Q: The target is NADH dehydrogenase [ubiquinone] 1 alpha subcomplex assembly factor 3 from Pacificimonas, or possibly one domain of it: MGLQKADAPDGAKLIAGLRGDRFVADGEARAGAFLIWPDGIADVALDDIAALDERVLAPILELDPPRDVILIGSGAAMAWPNMDVLAALRERGLGPEVMDSRAAARTYNLLVAEDRAIAALILPLR

The starting design is a 63-residue minibinder: MTEREKAVAAAEELRREILSKVPPGERVRQQPVFNEFKRRYDFGLSDTTIFVILVQVYLDLIS

Modelled complex:
Amino acid sequence: MGLQKADAPDGAKLIAGLRGDRFVADGEARAGAFLIWPDGIADVALDDIAALDERVLAPILELDPPRDVILIGSGAAMAWPNMDVLAALRERGLGPEVMDSRAAARTYNLLVAEDRAIAALILPLR
Amino acid sequence: MTEREKAVAAAEELRREILSKVPPGERVRQQPVFNEFKRRYDFGLSDTTIFVILVQVYLDLIS
């Protein structure tokens, strides 16, 4: 018993899965943390979710249309970013949703298939 | 309970109701579930947040 997702819009960037412990997105096994949205992808320098700040998110904060939700994949296990960053995102009207990176990748793909205005930060599993 | 926590509980209840009406082994589409959730409930959450919650509650059913 389960839910089936719709196909993603043509050309939308997806997280295709894992190669070893690296997420495969935009045809590459990503070595580190990255931002992804249907129209783009950007590597970011972030090793620890606790060090997240708004500057890391800059490529997705200015997207048009604005994102309803920002998925935050915290790595191999659920971990929280600095609460001041979450508060700042909420003040901008962005809905931060924190989960481990595997859950974030799966949720991202499903939301893209539903043509939602979303973006994700995905920290690596290692 | 926060509004998000109330929405999770409501999503769990809706899940049970839908499964009681669907033949064993059949899959449930996400969009009709989302539409029905929105019809029944208003917790002041954005549509995308509601969709995240529904994905999380039903995650093991779509993997």
């Amino acid at each position: 018993m389960g839910l089936q997702k719709a196909d993603a819009p043509d050309g939308a960037k997806l997280i295709a899965g894992l190669r070893g412990d690296r997420f495969v997105a935009d045809g590459e096994a990503r070595a580190g943390a990255f931002l992804i949205w249907p129209d783009g992808i950007a590597d970011v320098a972030l090793d620890d979710i606790a060090a997240l700040d708004e500057r890391v998110l800059a490529p997705i904060l200015e997207l048009d249309p604005p994102r309803d939700v920002i998925l935050i994949g915290s790595g191999a296990a659920m971990a929280w970013p600095n609460m001041d960053v979450l508060a700042a995102l909420r003040e901008r009207g962005l809905g931060p949703e924190v989960m481990d990176s595997r859950a974030a990748a799966r949720t991202y793909n499903l939301l893209v298939a539903e043509d939602r205005a979303i973006a994700a930060l995905i920290l690596p599993l290692r | 309970m926060t509004e998000r926590e109330k929405a999770v509980a409501a999503a769990e209840e809706l899940r049970r109701e839908i499964l009681s009406k669907v033949p064993p082994g059949e899959r449930v589409r996400q969009q009709p579930v989302f539409n029905e959730f929105k019809r029944r409930y208003d917790f002041g959450l954005s549509d995308t947040t509601i969709f995240v919650i529904l994905v999380q509650v039903y995650l093991d059913l779509i993997s």

What is the site like?

A: A target helix offers a mostly nonpolar patch of Thr107, Leu110 and Leu111, flanked by Arg106 and Glu114. Nearby strands carry Val69, Glu97 and Met99, and loops add Asp7, Asp68 and Arg116. The starting binder lays its third helix across this surface, pairs its Arg4 with target Glu97, and touches target Leu3 with several residues.

All structures here are computed, as is every judgment that binding rises, falls or holds. Each design is made from the reference, meaning the best so far, and compared with it.

Q: Describe the binding consequence of the R4Y replacement.

A: A predicted decline. Arg4, in the binder's first helix, forms a salt bridge with target Glu97, and with tyrosine the complex cannot be modelled reliably. A bulky, neutral ring is presumably a poor partner for that carboxylate. Arg4 stays.

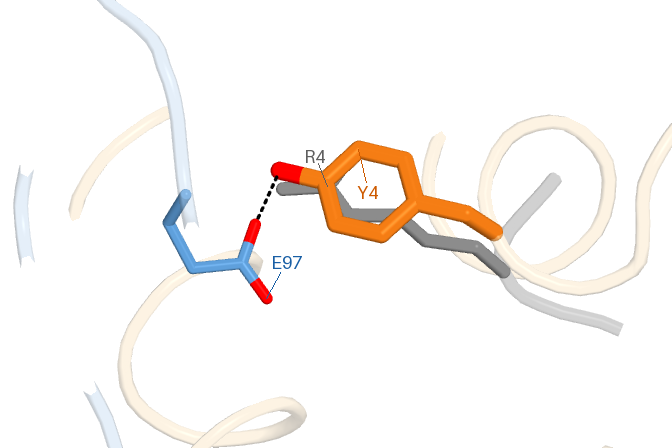
R4Y beside target Glu97, with the old side chain in gray, the new one in orange and the target's residues in blue. Only one of the repeated predictions is pictured each time, with dashes for its possible hydrogen bonds; the text counts only contacts that most of the models share.

Q: After R4H and Y58M, how well does the binder bind?

A: Probably about as well as before, so neither is kept. Binder His4 hydrogen-bonds to target Glu97, suggesting that a suitable donor can stand in for the salt bridge. In the third helix, Met58 loses the contact Tyr58 makes with target Leu3, while binder Thr48 and Val52 reach target Arg116 and Leu71. Gains and losses may cancel.

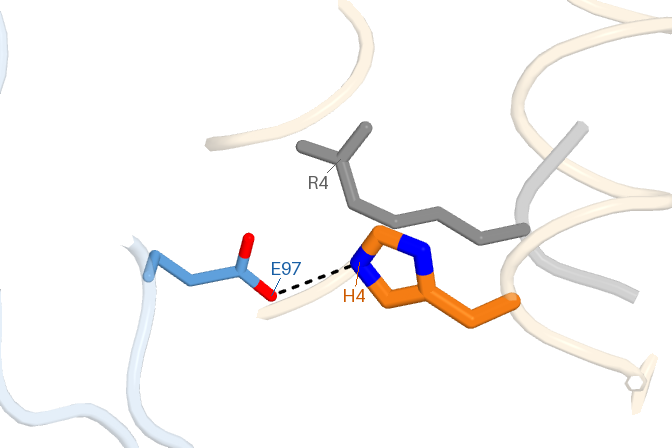
R4H next to target Glu97.

Q: What's the likely effect of R15T with Q30L?

A: Likely a gain in binding, and this becomes the reference. Binder position 15, in the first helix, makes no lasting contact either way. In the second helix, Gln30 touches target Leu3, whereas Leu30 lies against target Leu110 and Glu114 as the binder shifts. The backbone at binder positions 30 and 31 now hydrogen-bonds to Glu114, and binder Thr49 bonds to target Glu97. Leucine plausibly suits the nonpolar patch, though the two replacements are not separated here.

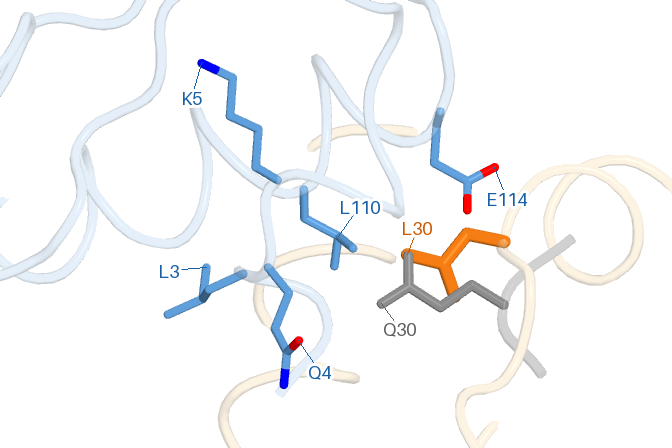
Q30L among target Leu3, Leu110 and Glu114.

Q: Does V55A favour binding or disfavour it?

A: It strongly favours it in the prediction, and Ala55 is carried forward. Val55, in the binder's third helix, presses on target Thr107, Leu110 and Leu111, which alanine only grazes. Binder Arg27 also gains a salt bridge with target Asp7. The inference is that valine is too large here, and a lone methyl group lets the surrounding interface settle.

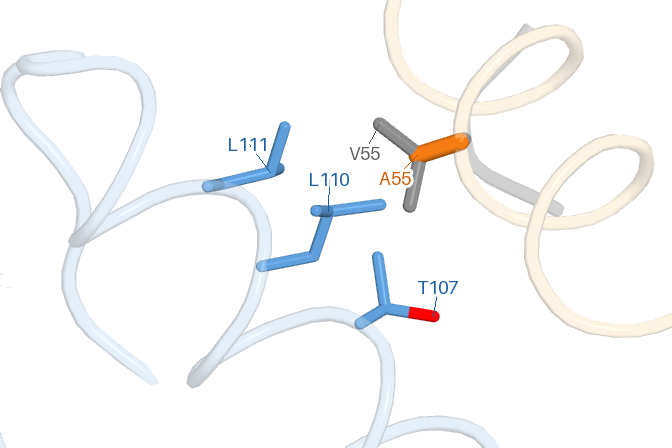
V55A facing target Thr107, Leu110 and Leu111.

Q: How does S63L look for binding?

A: Poor, as predicted binding deteriorates. Ser63, the binder's last residue, brushes target Met1, and leucine only skims Met1 and Arg106. Binder Arg27 also loses some contact with target Asp7. The added nonpolar surface seems to find nowhere to bury itself, so Ser63 stays.

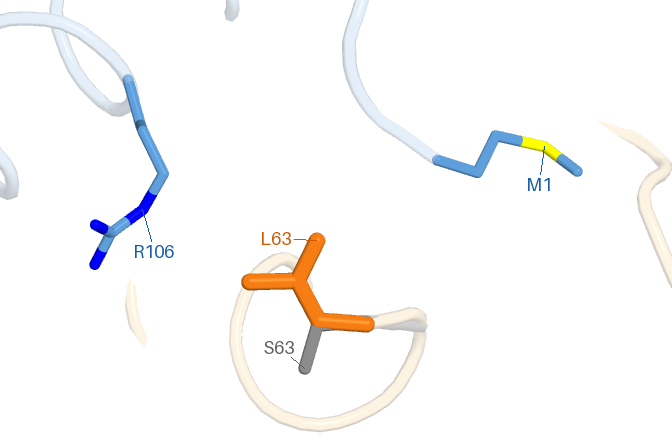
S63L near target Met1 and Arg106.

Q: Compare the L30K and T49N variant with the reference: which binds more tightly?

A: The reference, by a wide predicted margin, and the variant has no dependable placement on the target. Lysine puts a charge where binder Leu30 covers target Leu110. Asparagine changes the shape of the third-helix residue that hydrogen-bonds to target Glu97. Either could be responsible, and both are dropped.

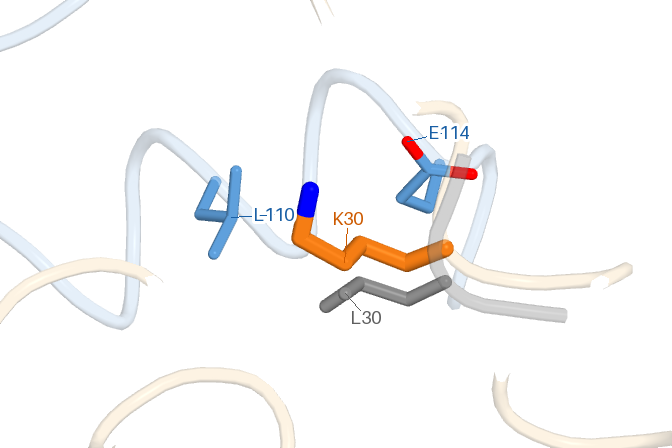
L30K beside target Leu110 and Glu114.

Q: Briefly describe the binding consequence of R29K with A55P.

A: A steep predicted decline, with no trustworthy model of the complex, so the reference stands. Arg29, in a binder loop, forms a salt bridge with target Glu114 and bonds to the backbone of Ala113. Lysine keeps the charge but has fewer hydrogen-bond donors. Proline at 55 may distort the binder's main contact helix, although its share of the loss is unknown.

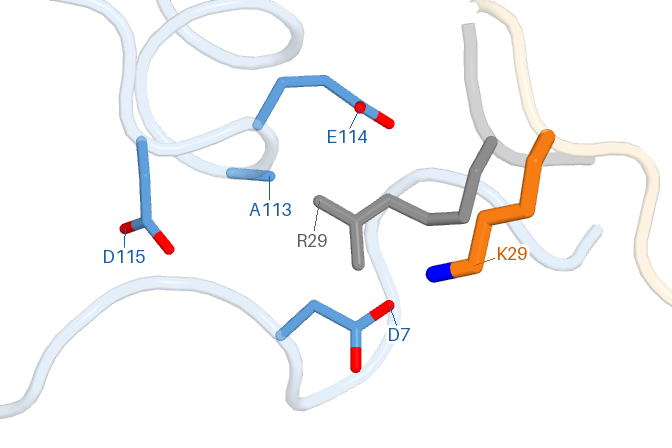
R29K near target Asp7, Ala113 and Glu114.

Q: After R4K, A55I and S63K, how well does the binder bind?

A: Probably far less well, and none is kept. Binder Lys4 preserves the salt bridge with target Glu97, and Lys63 has no stable contact. Ile55 presses on target Thr107, Leu110 and Leu111. The binder shifts toward the target's N-terminus, and its Arg27 loses salt bridges to Asp7 and Glu114. Crowding at 55 would fit the valine result, but this design does not isolate it.

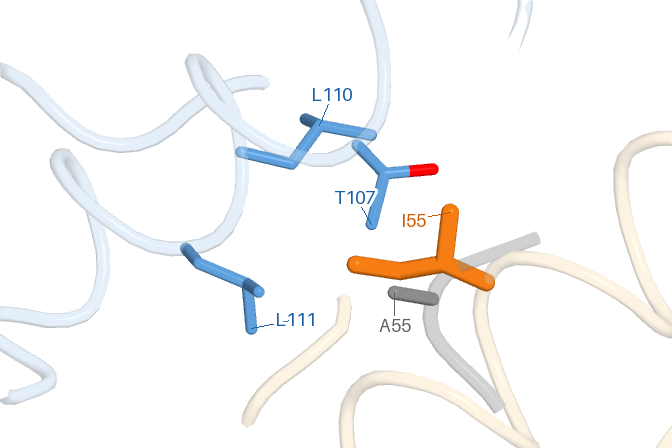
A55I against target Thr107, Leu110 and Leu111.

Q: What's the likely effect of R29D, L30Q and S46P?

A: Likely a loss in binding, so all are set aside. Binder Asp29 gives up arginine's bonds to target Ala113 and Glu114 and brings a negative charge near that glutamate, a plausible penalty. Gln30 retains leucine's contacts, and Pro46, like the loop serine it replaces, has no steady partner. Binder Arg27 also parts from target Asp7, and Thr48 loses its bond to the backbone of target Asp68.

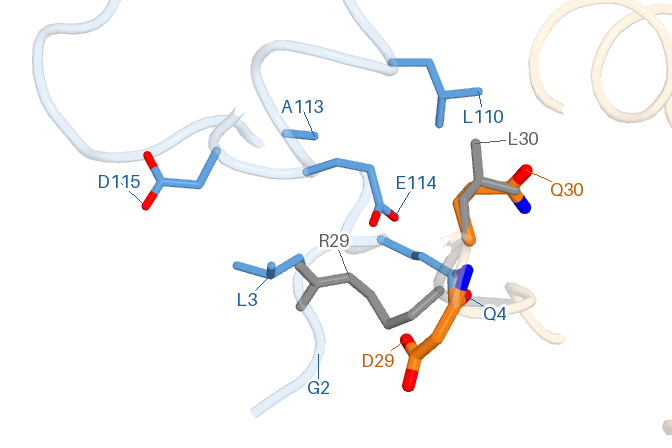
L30Q and R29D near target Leu110, Ala113 and Glu114.

Q: Does V52I favour binding or disfavour it?

A: It is predicted to disfavour it. Val52, in the binder's third helix, rests on target Glu97, and isoleucine also reaches target Val69. The contacts alone do not explain the loss, though the extra carbon may crowd a snug spot. Val52 stays.

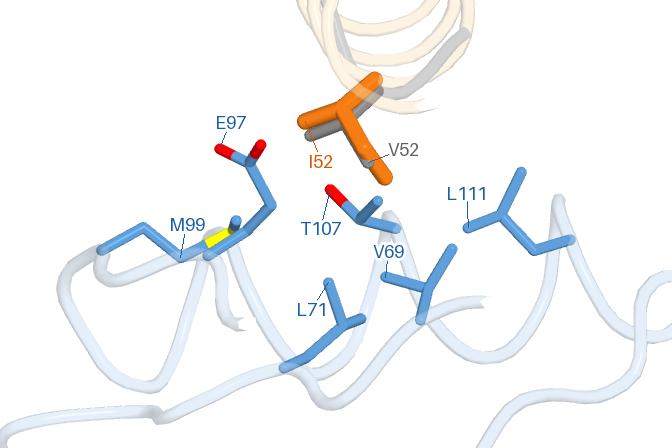
V52I among target Val69, Leu71, Glu97 and Met99.

Q: How does Q56L look for binding?

A: Very poor: predicted binding drops sharply, and no convincing complex emerges. Gln56, in the binder's third helix, lies against target Met99. Leucine might seem a natural partner for methionine, but its branched shape may fit badly, or the site may need glutamine's polar tip. Gln56 stays.

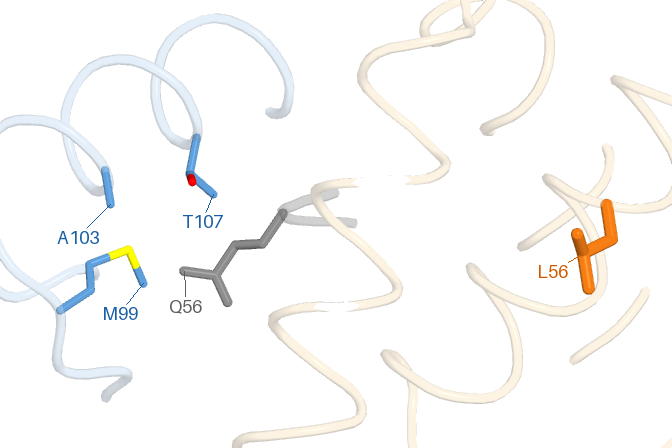
Q56L overlaid on the reference's bound position, near target Met99, Ala103 and Thr107.

Q: Compare the L59Y variant with the reference: which binds more tightly?

A: The reference is expected to bind far more tightly, and it stands. Leu59, late in the binder's third helix, touches target Arg106 and Leu110 and bonds to Arg106 through its backbone. Tyrosine keeps only the packing against Arg106. Binder Ala55 moves against Leu110, but Leu30 loses that residue and Gln56 loses target Met99. The ring seems too large to sit here without disturbing its neighbours.

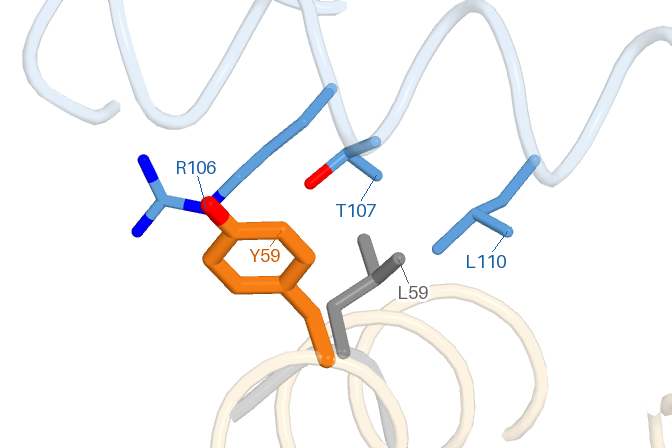
L59Y beside target Arg106, Thr107 and Leu110.

Q: Briefly describe the binding consequence of V8A, G44K and F51Y.

A: A predicted improvement, and all three enter the reference. Binder positions 8, in the first helix, and 44, in a loop, have no lasting target contact before or after. In the third helix, Tyr51 keeps phenylalanine's contacts with target Leu111, Glu114 and Arg116, and adds a hydrogen bond to Glu114. A ring with a hydroxyl suits this border between nonpolar and charged surface, though the other replacements may contribute.

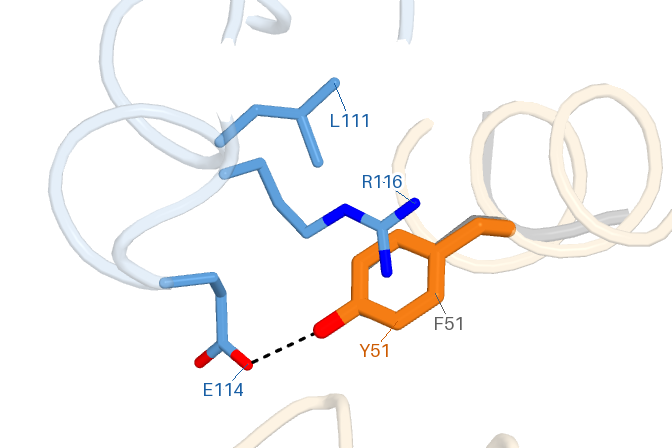
F51Y among target Leu111, Glu114 and Arg116.

Q: After N35D and D42T, how well does the binder bind?

A: Probably about as well as before. Binder position 35, in the second helix, and position 42, in a loop, do not engage the target in either form, which may be why moving a charge between them matters little. Neither is kept.

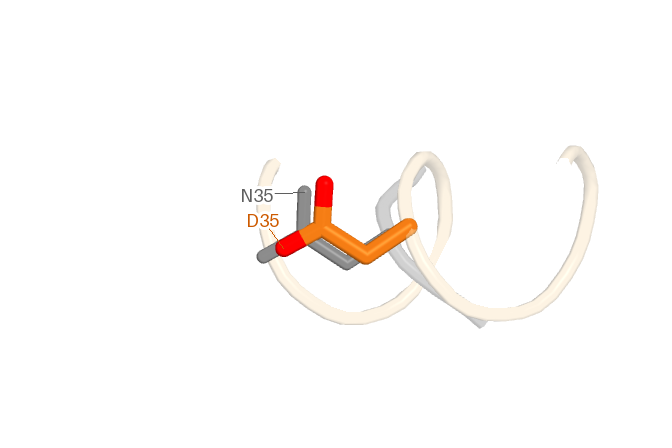
N35D, with no target residue close enough to be drawn.

Q: What's the likely effect of A55V with L59I?

A: Likely a large loss in binding, so both are dropped. Binder Val55 again presses on target Thr107, Leu110 and Leu111. Ile59 still touches target Arg106 and Leu110, but loses Thr107 and the backbone bond to Arg106. Binder Tyr58 leaves Leu110, and Asp60 loses its salt bridge with Arg106. Valine already compares badly with alanine at 55, so isoleucine's own effect is uncertain.

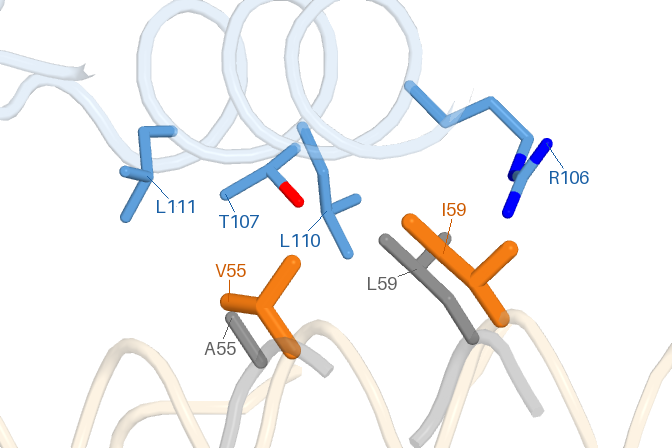
L59I and A55V facing target Arg106, Thr107, Leu110 and Leu111.

Q: Do E26Q and N35D favour binding or disfavour it?

A: Neither, the prediction suggests, and the reference is unchanged. Binder position 26, in a loop, has no steady contact as glutamate or glutamine, and position 35 again has none. These charges appear to lie outside the interface.

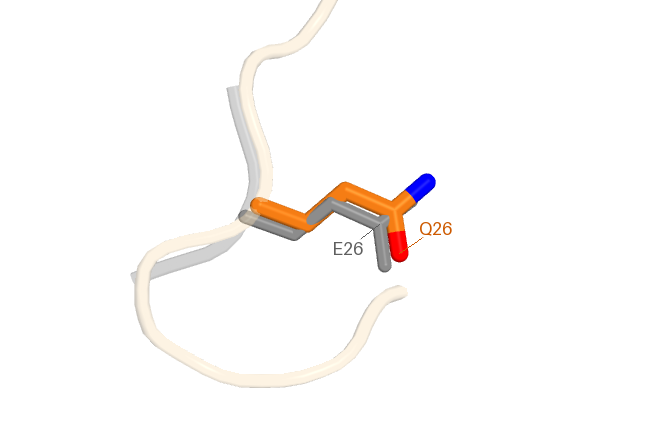
E26Q, with no target residue near enough to show.

Q: How does S46P look for binding?

A: Unremarkable, with predicted binding about the same, so Ser46 stays. Neither residue engages the target from this binder loop, although binder Thr48 loses its bond to the backbone of target Asp68. That bond seems dispensable, and the earlier loss with R29D, L30Q and S46P more likely involves positions 29 and 30.

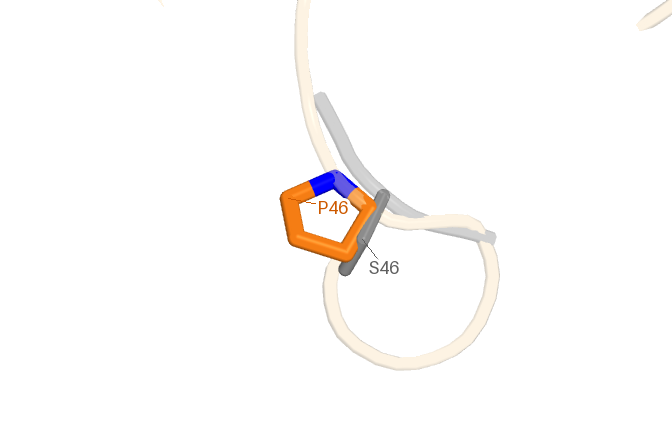
S46P, with no target residue close enough to appear.

Q: Compare the R27K, L30V and L59R variant with the reference: which binds more tightly?

A: The reference, and by far in the prediction, which finds no reliable binding arrangement for the variant. Binder Arg27 reaches from its loop to both target Asp7 and Glu114, which lysine may struggle to do. Valine shortens binder Leu30, and arginine at 59 brings a positive charge beside target Arg106. Any of these could hurt, and none is kept.

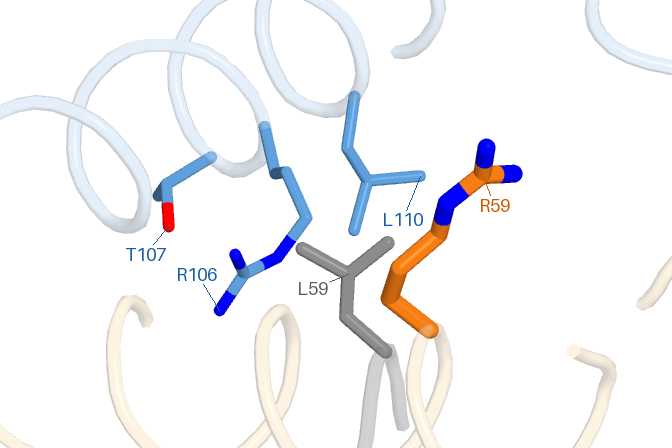
L59R near target Arg106, Thr107 and Leu110.

Q: Briefly describe the binding consequence of L30A.

A: A large predicted decline, so Leu30 stays. Binder Ala30 keeps its contact and backbone bond with target Glu114 but no longer reaches Leu110. Binder Gln31 and Tyr51 lose their bonds to Glu114, and Tyr51 also leaves target Leu111. Leucine's bulk appears to cover the patch and hold these neighbours in place.

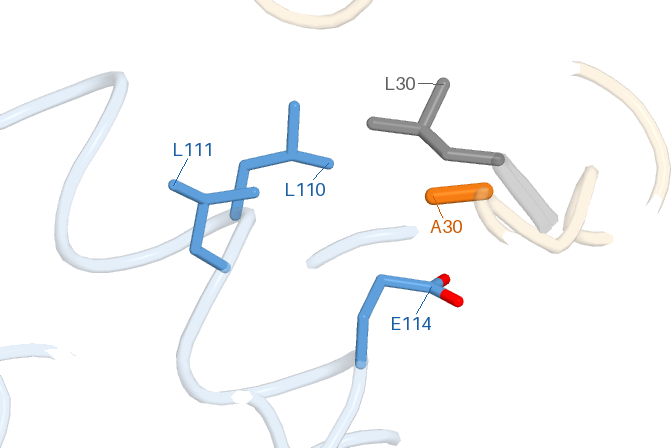
L30A beside target Leu110, Leu111 and Glu114.

Q: Which design is best overall?

A: The one carrying V8A, R15T, Q30L, G44K, F51Y and V55A. It is predicted to bind far better than the start, with a confidently modelled interface. Its sequence is: MTEREKAAAAAEELTREILSKVPPGERVRLQPVFNEFKRRYDFKLSDTTIYVILAQVYLDLIS

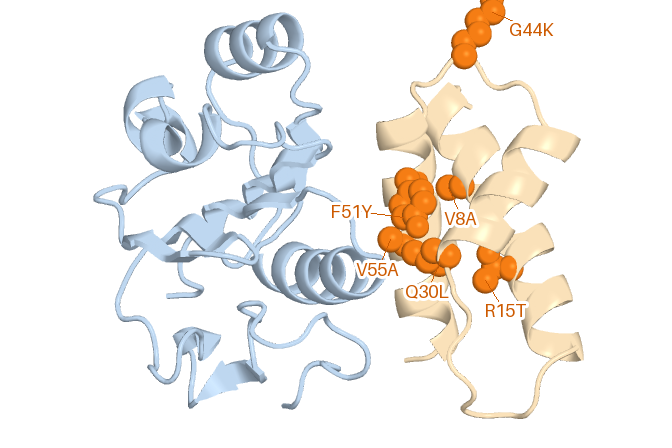
The whole final complex, with the target in pale blue, the binder in pale orange and the side chains that differ from the start as orange spheres.

Q: What does this target want from a binder?

A: The predictions favour carefully sized side chains around target Thr107, Leu110 and Leu111. On the binder, that means a small alanine at 55, leucines at 30 and 59, and an aromatic ring at 51, where tyrosine can also bond to target Glu114. Binder Val52 and Gln56 suit target Glu97 and Met99 better than the more nonpolar replacements tried.

Around this core, the favoured design matches the target's charges. Binder Arg27 and Arg29 meet target Glu114, with Arg27 also reaching Asp7. Binder Arg4 and Thr49 meet target Glu97, and binder Asp60 meets target Arg106.

On the binder, the predictions argue against extra bulk at 52, 55 or 59, shrinking 30 to alanine, tyrosine at 4, and leucine at 56 or 63. Proline in the contact helix and like charges facing each other are also suspect, though they appear only alongside other replacements. Binder positions 26, 35, 42 and 46 seem tolerant of the changes tried.